# Shaping a minibinder against a GST N-terminal domain-containing protein

The target, a GST N-terminal domain-containing protein: MFVKALRVGLGQLIIFIDFITRPRKQQRPVAAQTQVEQAAKGLTLYQFHACPFCVKTRRTLRRLNVPVALRDAKNNEQDRQTLLEQGGKIKVPCLRIEENGQTTWMYESKVIIEYLDKRFAAA

The starting binder, a 68-residue minibinder: GNQDDDDEESEDELWEKLIEKVVKAAKKAKSIKDALKAARKIIDEEGIEDDLITMYLYALVLIVMLNN

Backbone model:
Amino acid sequence: MFVKALRVGLGQLIIFIDFITRPRKQQRPVAAQTQVEQAAKGLTLYQFHACPFCVKTRRTLRRLNVPVALRDAKNNEQDRQTLLEQGGKIKVPCLRIEENGQTTWMYESKVIIEYLDKRFAAA
Amino acid sequence: GNQDDDDEESEDELWEKLIEKVVKAAKKAKSIKDALKAARKIIDEEGIEDDLITMYLYALVLIVMLNN
């Protein structure tokens, strides 16, 4: 009971700090942003809302202005089952990448952030 | 890095482990100063270099100590 309350309270603190310190979105010409939004349709982030490694990843997506779909692998049974069955393991953050008829499941916040920066920072 | 990733601790599992270790250490500590020192040691042992994650764990120490 006490430890569970601490986890919930800490999670709320993390979410609150993230909200008030949200990074500014990168601005692009309309045509460039449209291409980014099209690319984002193939990307899905499986994550836990209050996990700080997932928070770091979501902050990167906001900064780069890449509207990737979010899935709740902690509280949504379908999303958790999809991650397990298709990704192979319930570990977050995990970026699902669907391109050219191929699907890649990318784990680890550092790897995901590097991929996003490489792909979208200069876009 | 595709070599038996199933043996590696995921970042969500690491976060839960950090919380558990820090709470346990804070409950045993005789003072806030001792609790923060113990938390610093746990953070270093687990290889955490992120300042925000460190700050969240220090906040956790303070919450535990004030509720005891």

The site on the target has two parts. An N-terminal helix presents the hydrophobic Phe2, Leu6, Leu10, Ile14 and Ile17 alongside Arg7. Next to it lies a patch around Pro52 and Phe53, bordered by Lys56, Lys91, Val92, Glu108 and Ser109. The binder meets both mainly through its second and fourth helices.

All structures and binding changes here come from a computational model, not from measurement. Each candidate is made from, and compared with, the best design so far, called the template.

## The binder's second helix

Assume p.Glu11Tyr is introduced. Is binding to the target predicted to drop?

Result: Yes, it is predicted to drop sharply. In the template, binder Glu11 lies against target Phe53, Glu108 and Ser109, and hydrogen-bonds to the backbone and side chain of Ser109. The candidate cannot be placed reliably on the target, so its contacts are unknown. A bulky, neutral ring probably cannot reproduce the carboxylate's hydrogen bonds.

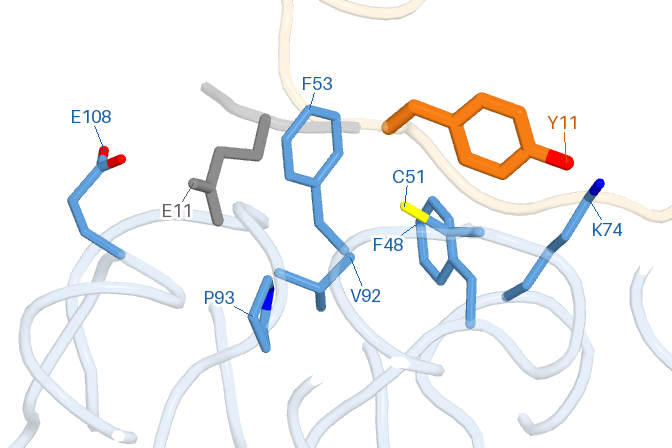
Binder p.Glu11Tyr is laid onto the template's pose near target Phe53, Pro93 and Glu108, with the old side chain gray, the new one orange and target residues blue. Dashes in these pictures mark polar contacts in a single prediction; the text goes by what most predictions agree on, which may be fewer bonds.

Does p.Ile19Asn compromise recognition of the target?

Result: Yes, predicted recognition is severely compromised. Binder Ile19 rests against target Arg7 and Leu10, whereas the asparagine candidate has no dependable binding arrangement. A polar amide is likely a poor partner for leucine and the hydrocarbon stem of arginine.

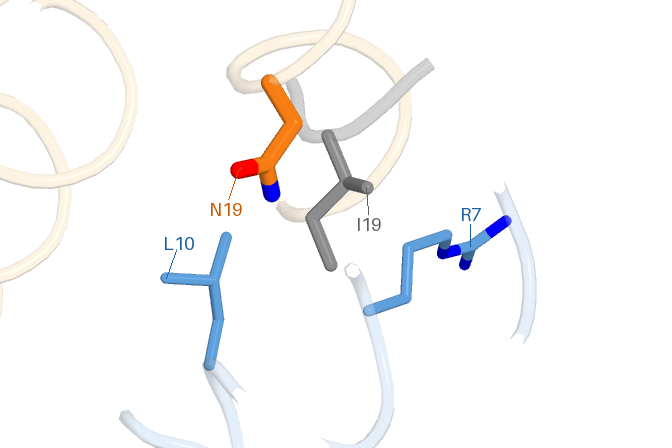
Binder p.Ile19Asn is shown beside target Arg7 and Leu10.

## The binder's fourth helix

Does p.Leu52Glu leave binding intact?

Result: Yes, and predicted binding improves. Binder Leu52 has no consistent partner on the target, but Glu52 forms a salt bridge with target Arg59. The gain plausibly comes from giving an idle position a charge that complements its neighbour. This candidate becomes the template.

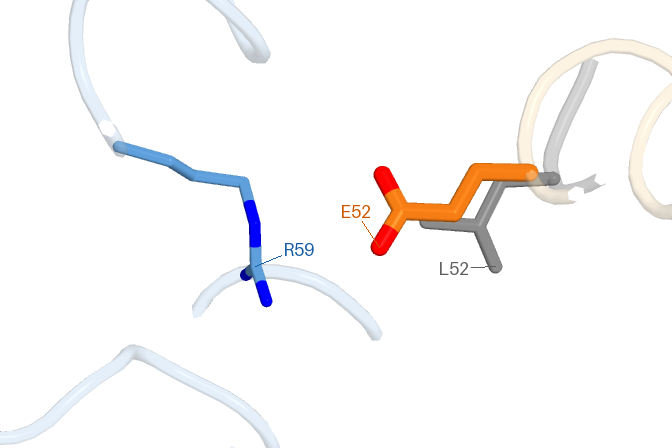
Binder p.Leu52Glu is shown with target Arg59.

Would you expect p.Ala59Leu to destabilise the binder–target complex?

Result: No, the complex is predicted to be stabilised. The methyl group of binder Ala59 only just reaches target Leu13, while Leu59 settles against it. The longer side chain probably buries more of the target's hydrophobic helix. Leu59 joins Glu52 in the template.

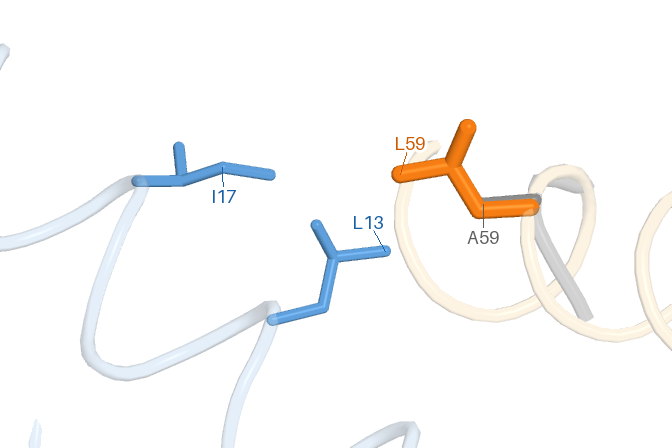
Binder p.Ala59Leu is shown with target Leu13 and Ile17.

## Around target Phe53 and the hydrophobic helix

Does p.Glu11Asp improve complementarity at the interface?

Result: No, predicted binding worsens. Binder Asp11 keeps the hydrogen bonds to target Ser109 and the contacts with Phe53 and Pro93. However, it no longer fits snugly against Glu108 and Ser109, and its charge sits near that of Glu108. Binder Asp12 gains a backbone-to-backbone hydrogen bond with target Val92, which apparently does not make up for the shorter reach at position 11.

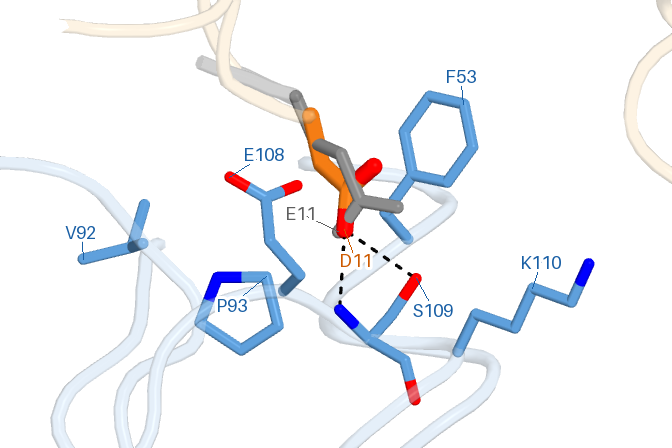
Binder p.Glu11Asp is shown among target Phe53, Pro93, Glu108 and Ser109.

Assume p.Ser10Asn + p.Leu59Lys + p.Leu60Val are introduced. Is binding predicted to drop?

Result: Yes, it is predicted to drop steeply. In the template, the binder's loop residue Ser10 contacts target Lys91, while binder Leu59 and Leu60 cover target Leu13 and Leu10, respectively. The candidate yields no trustworthy complex. Adding a charge and shortening a side chain opposite a hydrophobic surface could both hurt, but the three replacements cannot be judged separately.

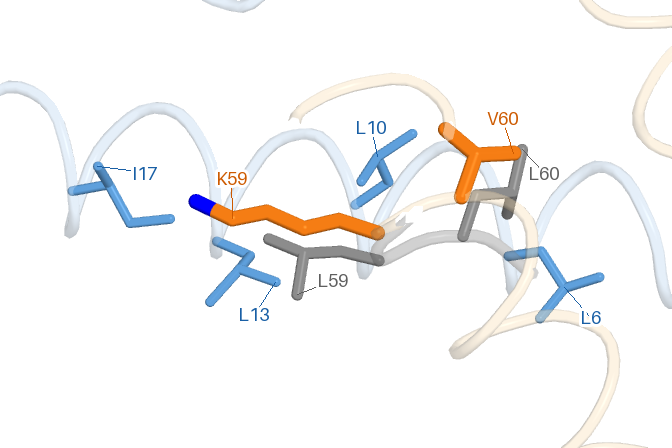
Binder p.Leu59Lys + p.Leu60Val are laid onto the template's pose beside target Leu6, Leu10, Leu13 and Ile17.

Does p.Tyr56Leu compromise recognition of the target?

Result: Yes, modelled recognition suffers greatly. Tyr56, on the binder's fourth helix, sits against target Ile14 and Pro52, and so does Leu56. The contacts therefore do not explain the loss, though a broad aromatic ring may fill this space better than a smaller, branched chain.

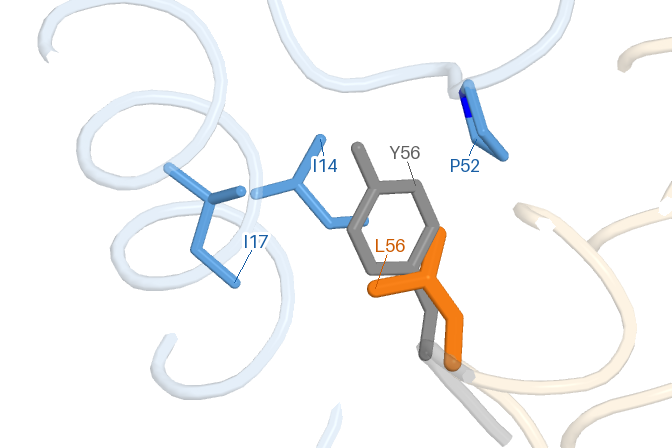
Binder p.Tyr56Leu is shown with target Ile14, Ile17 and Pro52.

Does p.Glu11Lys + p.Ile48Gln + p.Glu52Lys leave binding intact?

Result: No, predicted binding is badly impaired. In the template, binder Glu11 hydrogen-bonds to target Ser109, the binder's loop residue Ile48 grazes target Phe53, and binder Glu52 pairs with target Arg59. The candidate's placement is too uncertain to assign contacts. Lysine cannot accept those hydrogen bonds and would repel arginine, so both charge reversals are suspects, although neither is isolated here.

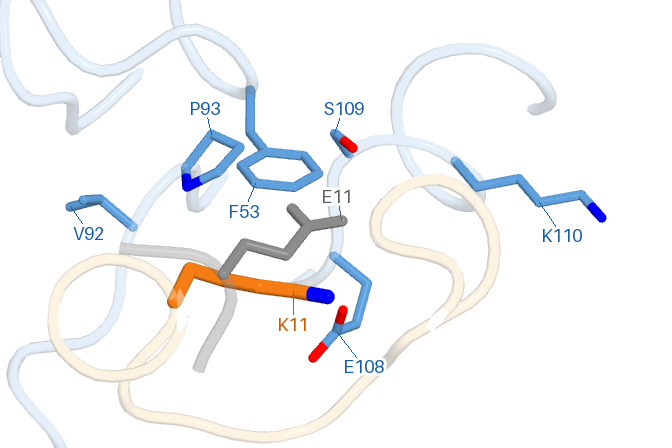
Binder p.Glu11Lys is laid onto the template's pose near target Phe53, Glu108, Ser109 and Lys110.

## Along the target's N-terminal helix

Would you expect p.Leu59Glu to destabilise the complex?

Result: Yes, it is predicted to be strongly destabilised. Binder Glu59 still lies against target Leu13, as Leu59 does, so reaching this residue is not enough. The likely cost is that a carboxylate gives up water beside a hydrophobic side chain and gets no polar partner in return.

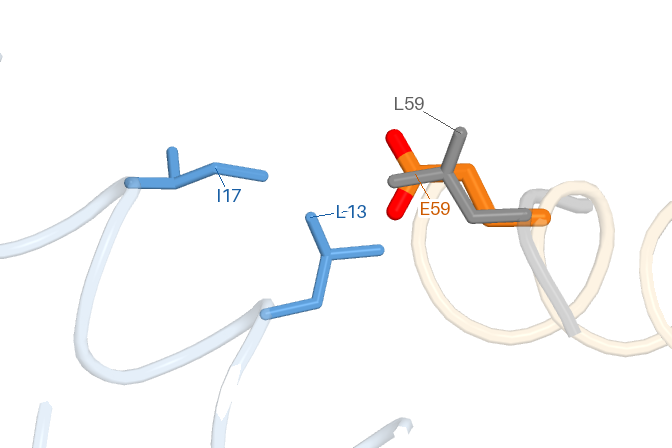
Binder p.Leu59Glu is shown with target Leu13 and Ile17.

Does p.Val64Glu improve complementarity with the target?

Result: No, computed binding is far worse. Val64, on the binder's fourth helix, nestles against target Leu6, which Glu64 only skims. Binder Lys27 also loses its contact with target Phe2. Again, a charge seems ill suited to the hydrophobic face of this target helix.

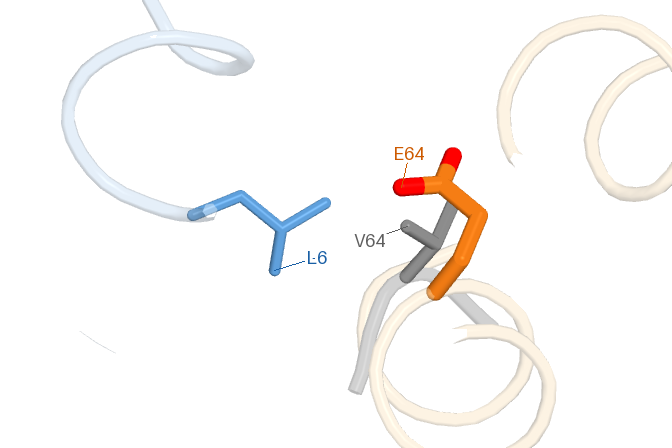
Binder p.Val64Glu is shown beside target Leu6.

Assume p.Ser10Gly + p.Ile63Met + p.Asn67Leu are introduced. Is binding predicted to drop?

Result: No, it is predicted to rise. On the binder's fourth helix, Ile63 only brushes target Leu6 and Leu13, whereas Met63 lies across Leu6, Gly9 and Leu10. Binder Leu67 meets target Phe2 as Asn67 does, but with a nonpolar side chain, and binder Gly10 gives up most of the contact with target Lys91. Flexible methionine may suit the hollow at Gly9, and leucine the aromatic ring, but no single replacement can be credited. All three enter the template.

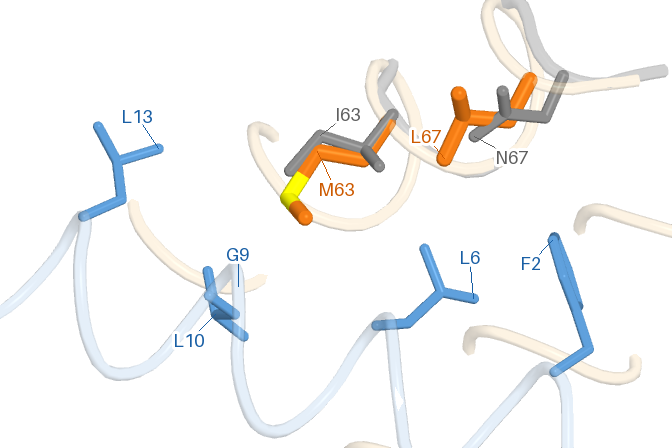
Binder p.Ile63Met + p.Asn67Leu are shown with target Phe2, Leu6, Gly9, Leu10 and Leu13.

## The binder's acidic N-terminal region and second helix

Does p.Glu11Asp + p.Ile19Val + p.Glu20Asp compromise recognition of the target?

Result: No, predicted recognition is about the same, and the template stays. Binder Asp11 keeps the hydrogen bonds to target Ser109 but loses the close fit against Glu108 and Ser109. Binder Ile19, here only in glancing contact with target Val3, Arg7 and Leu10, gives way to a valine resting on Arg7. Binder Asp20 adds a salt bridge to that arginine. Since Asp11 alone is unfavourable in an earlier template, either its companions or the newer background may absorb the cost.

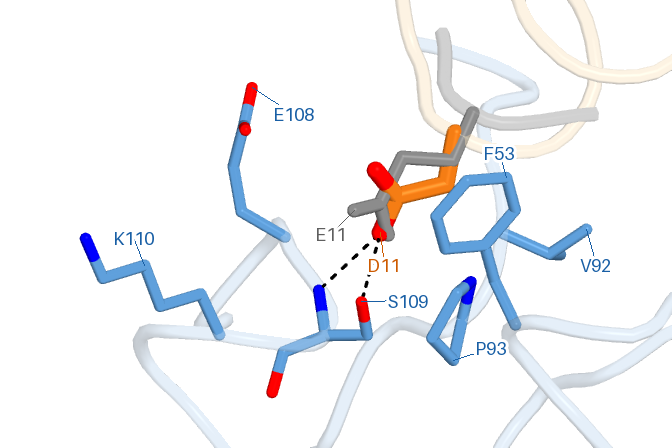
Binder p.Glu11Asp is shown with target Phe53, Pro93, Glu108 and Ser109.

Does p.Glu8Gln leave binding intact?

Result: Yes, modelled binding is essentially untouched. This binder loop residue hydrogen-bonds to target Lys91 through its backbone both before and after, which may be why the side-chain charge matters little. Binder Met55 loses contact with target Ile17 at no evident cost. The replacement is not kept.

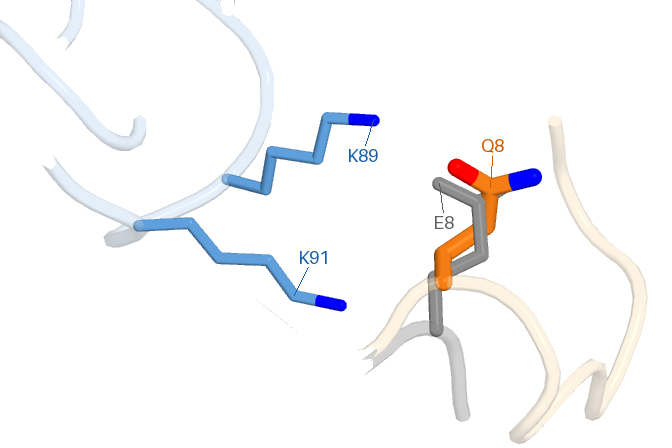
Binder p.Glu8Gln is shown near target Lys89 and Lys91.

Would you expect p.Glu20Asp alone to destabilise the complex?

Result: No, predicted stability stays about level. Binder Glu20 has no lasting contact with the target, while Asp20 forms a salt bridge with target Arg7. That arginine already pairs with binder Glu16, so another acid may have little to add. The template retains Glu20.

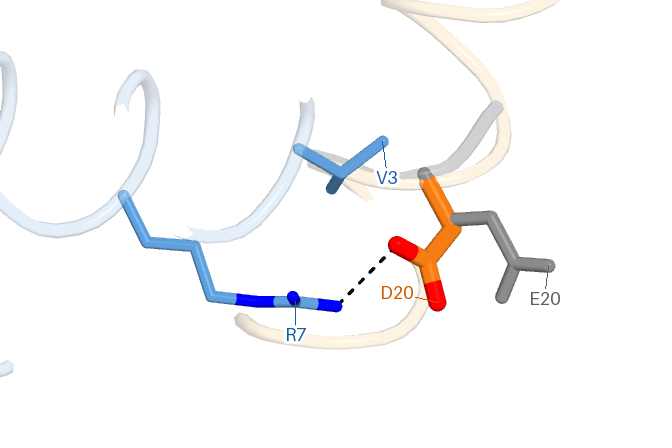
Binder p.Glu20Asp is shown with target Val3 and Arg7.

Does p.Asp5Asn improve complementarity at the interface?

Result: No, predicted binding is essentially unchanged. Asp5, in the binder's first helix, pairs with target Lys89 in the starting design but has no regular partner in this template. Asn5 has none either, so removing the charge probably disturbs little. The template stays.

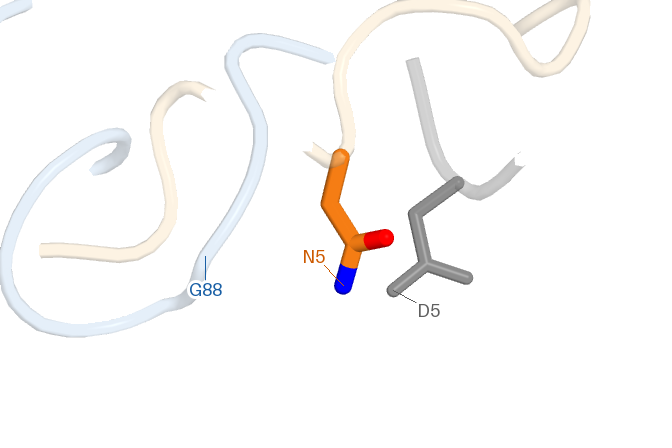
Binder p.Asp5Asn is shown near target Gly88.

Assume p.Glu11Arg + p.Glu16Asp + p.Met63Ile are introduced. Is binding predicted to drop?

Result: Yes, a large drop is predicted. Binder Arg11 loses the glutamate's contacts, including the hydrogen bonds to target Ser109, and merely grazes target Ile90. Binder Asp16 preserves the salt bridge with target Arg7, while binder Ile63 keeps only a light touch on target Leu6.

The whole binder shifts. Its Ile48 comes against target Phe53, but its Glu8, Glu52 and Met55 part from target Lys91, Arg59 and Ile17, respectively. The charge reversal and reduced hydrophobic cover are both plausible causes, and this candidate cannot separate them.

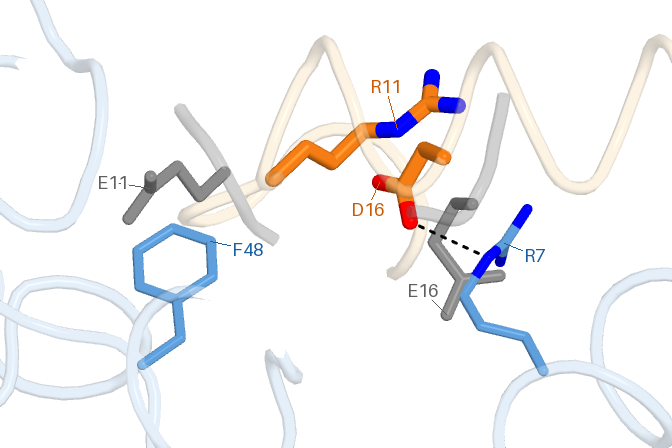
Binder p.Glu11Arg + p.Glu16Asp are shown near target Arg7 and Phe48, with the template laid onto the new pose.

Does p.Asp5Ile compromise recognition of the target?

Result: No, computed recognition is about the same. Neither Asp5 nor Ile5 of the binder engages the target consistently, which likely explains the tolerance for such different chemistry. The contact between binder Met55 and target Ile17 again lapses without a clear penalty. The replacement is not carried forward.

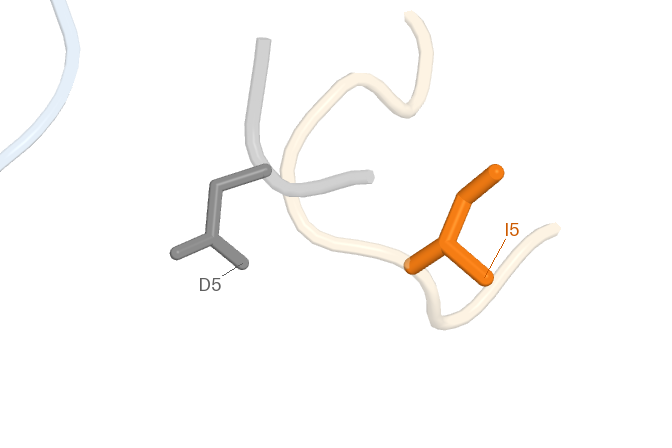
Binder p.Asp5Ile is shown with the template laid onto the new pose and no target residue close enough to draw.

## The whole interface

The best design carries p.Ser10Gly + p.Leu52Glu + p.Ala59Leu + p.Ile63Met + p.Asn67Leu. It is predicted to bind far better than the starting design, and its interface is modelled with confidence.

Its sequence: GNQDDDDEEGEDELWEKLIEKVVKAAKKAKSIKDALKAARKIIDEEGIEDDEITMYLYLLVLMVMLLN

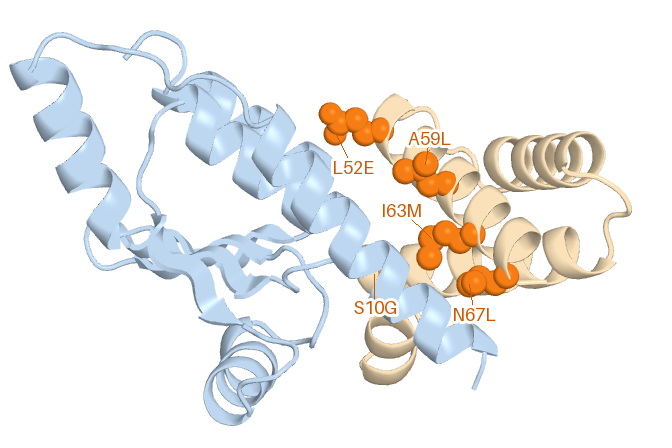
The final complex shows the target in pale blue and the binder in pale orange, with side chains that differ from the start as orange spheres.

Along the target's N-terminal helix, the predictions favour continuous hydrophobic cover. Binder Leu59 meets target Leu13, binder Leu60 meets target Leu10, and binder Val23 meets target Leu6. Binder Met63 and Leu67 extend the cover over target Gly9 and Phe2, though they are favoured only as a set with Gly10. The binder's aromatic Trp15 and Tyr56 link this helix to target Pro52. Tyrosine is strongly preferred to leucine at 56, while Trp15 is untested.

Around that core, the predictions favour well-placed acids. Binder Glu11 hydrogen-bonds to target Ser109, with aspartate a substitute only in some contexts, and binder Glu52 pairs with target Arg59. Binder Asp12, Glu16 and Asp50 engage the target's Val92 backbone, Arg7 and Lys56, respectively, although none is tested alone.

The predictions argue against tyrosine at binder position 11, asparagine at 19, and glutamate at 59 or 64. Combinations with a positive charge at 11 also fare badly. The replacements tried at 5, 8 and 20 make little difference, even when one adds a salt bridge. What the predictions favour is matched chemistry: nonpolar side chains long enough to reach the hydrophobic helix, and acids where the target offers a hydrogen-bond donor or a positive charge the binder has not yet paired.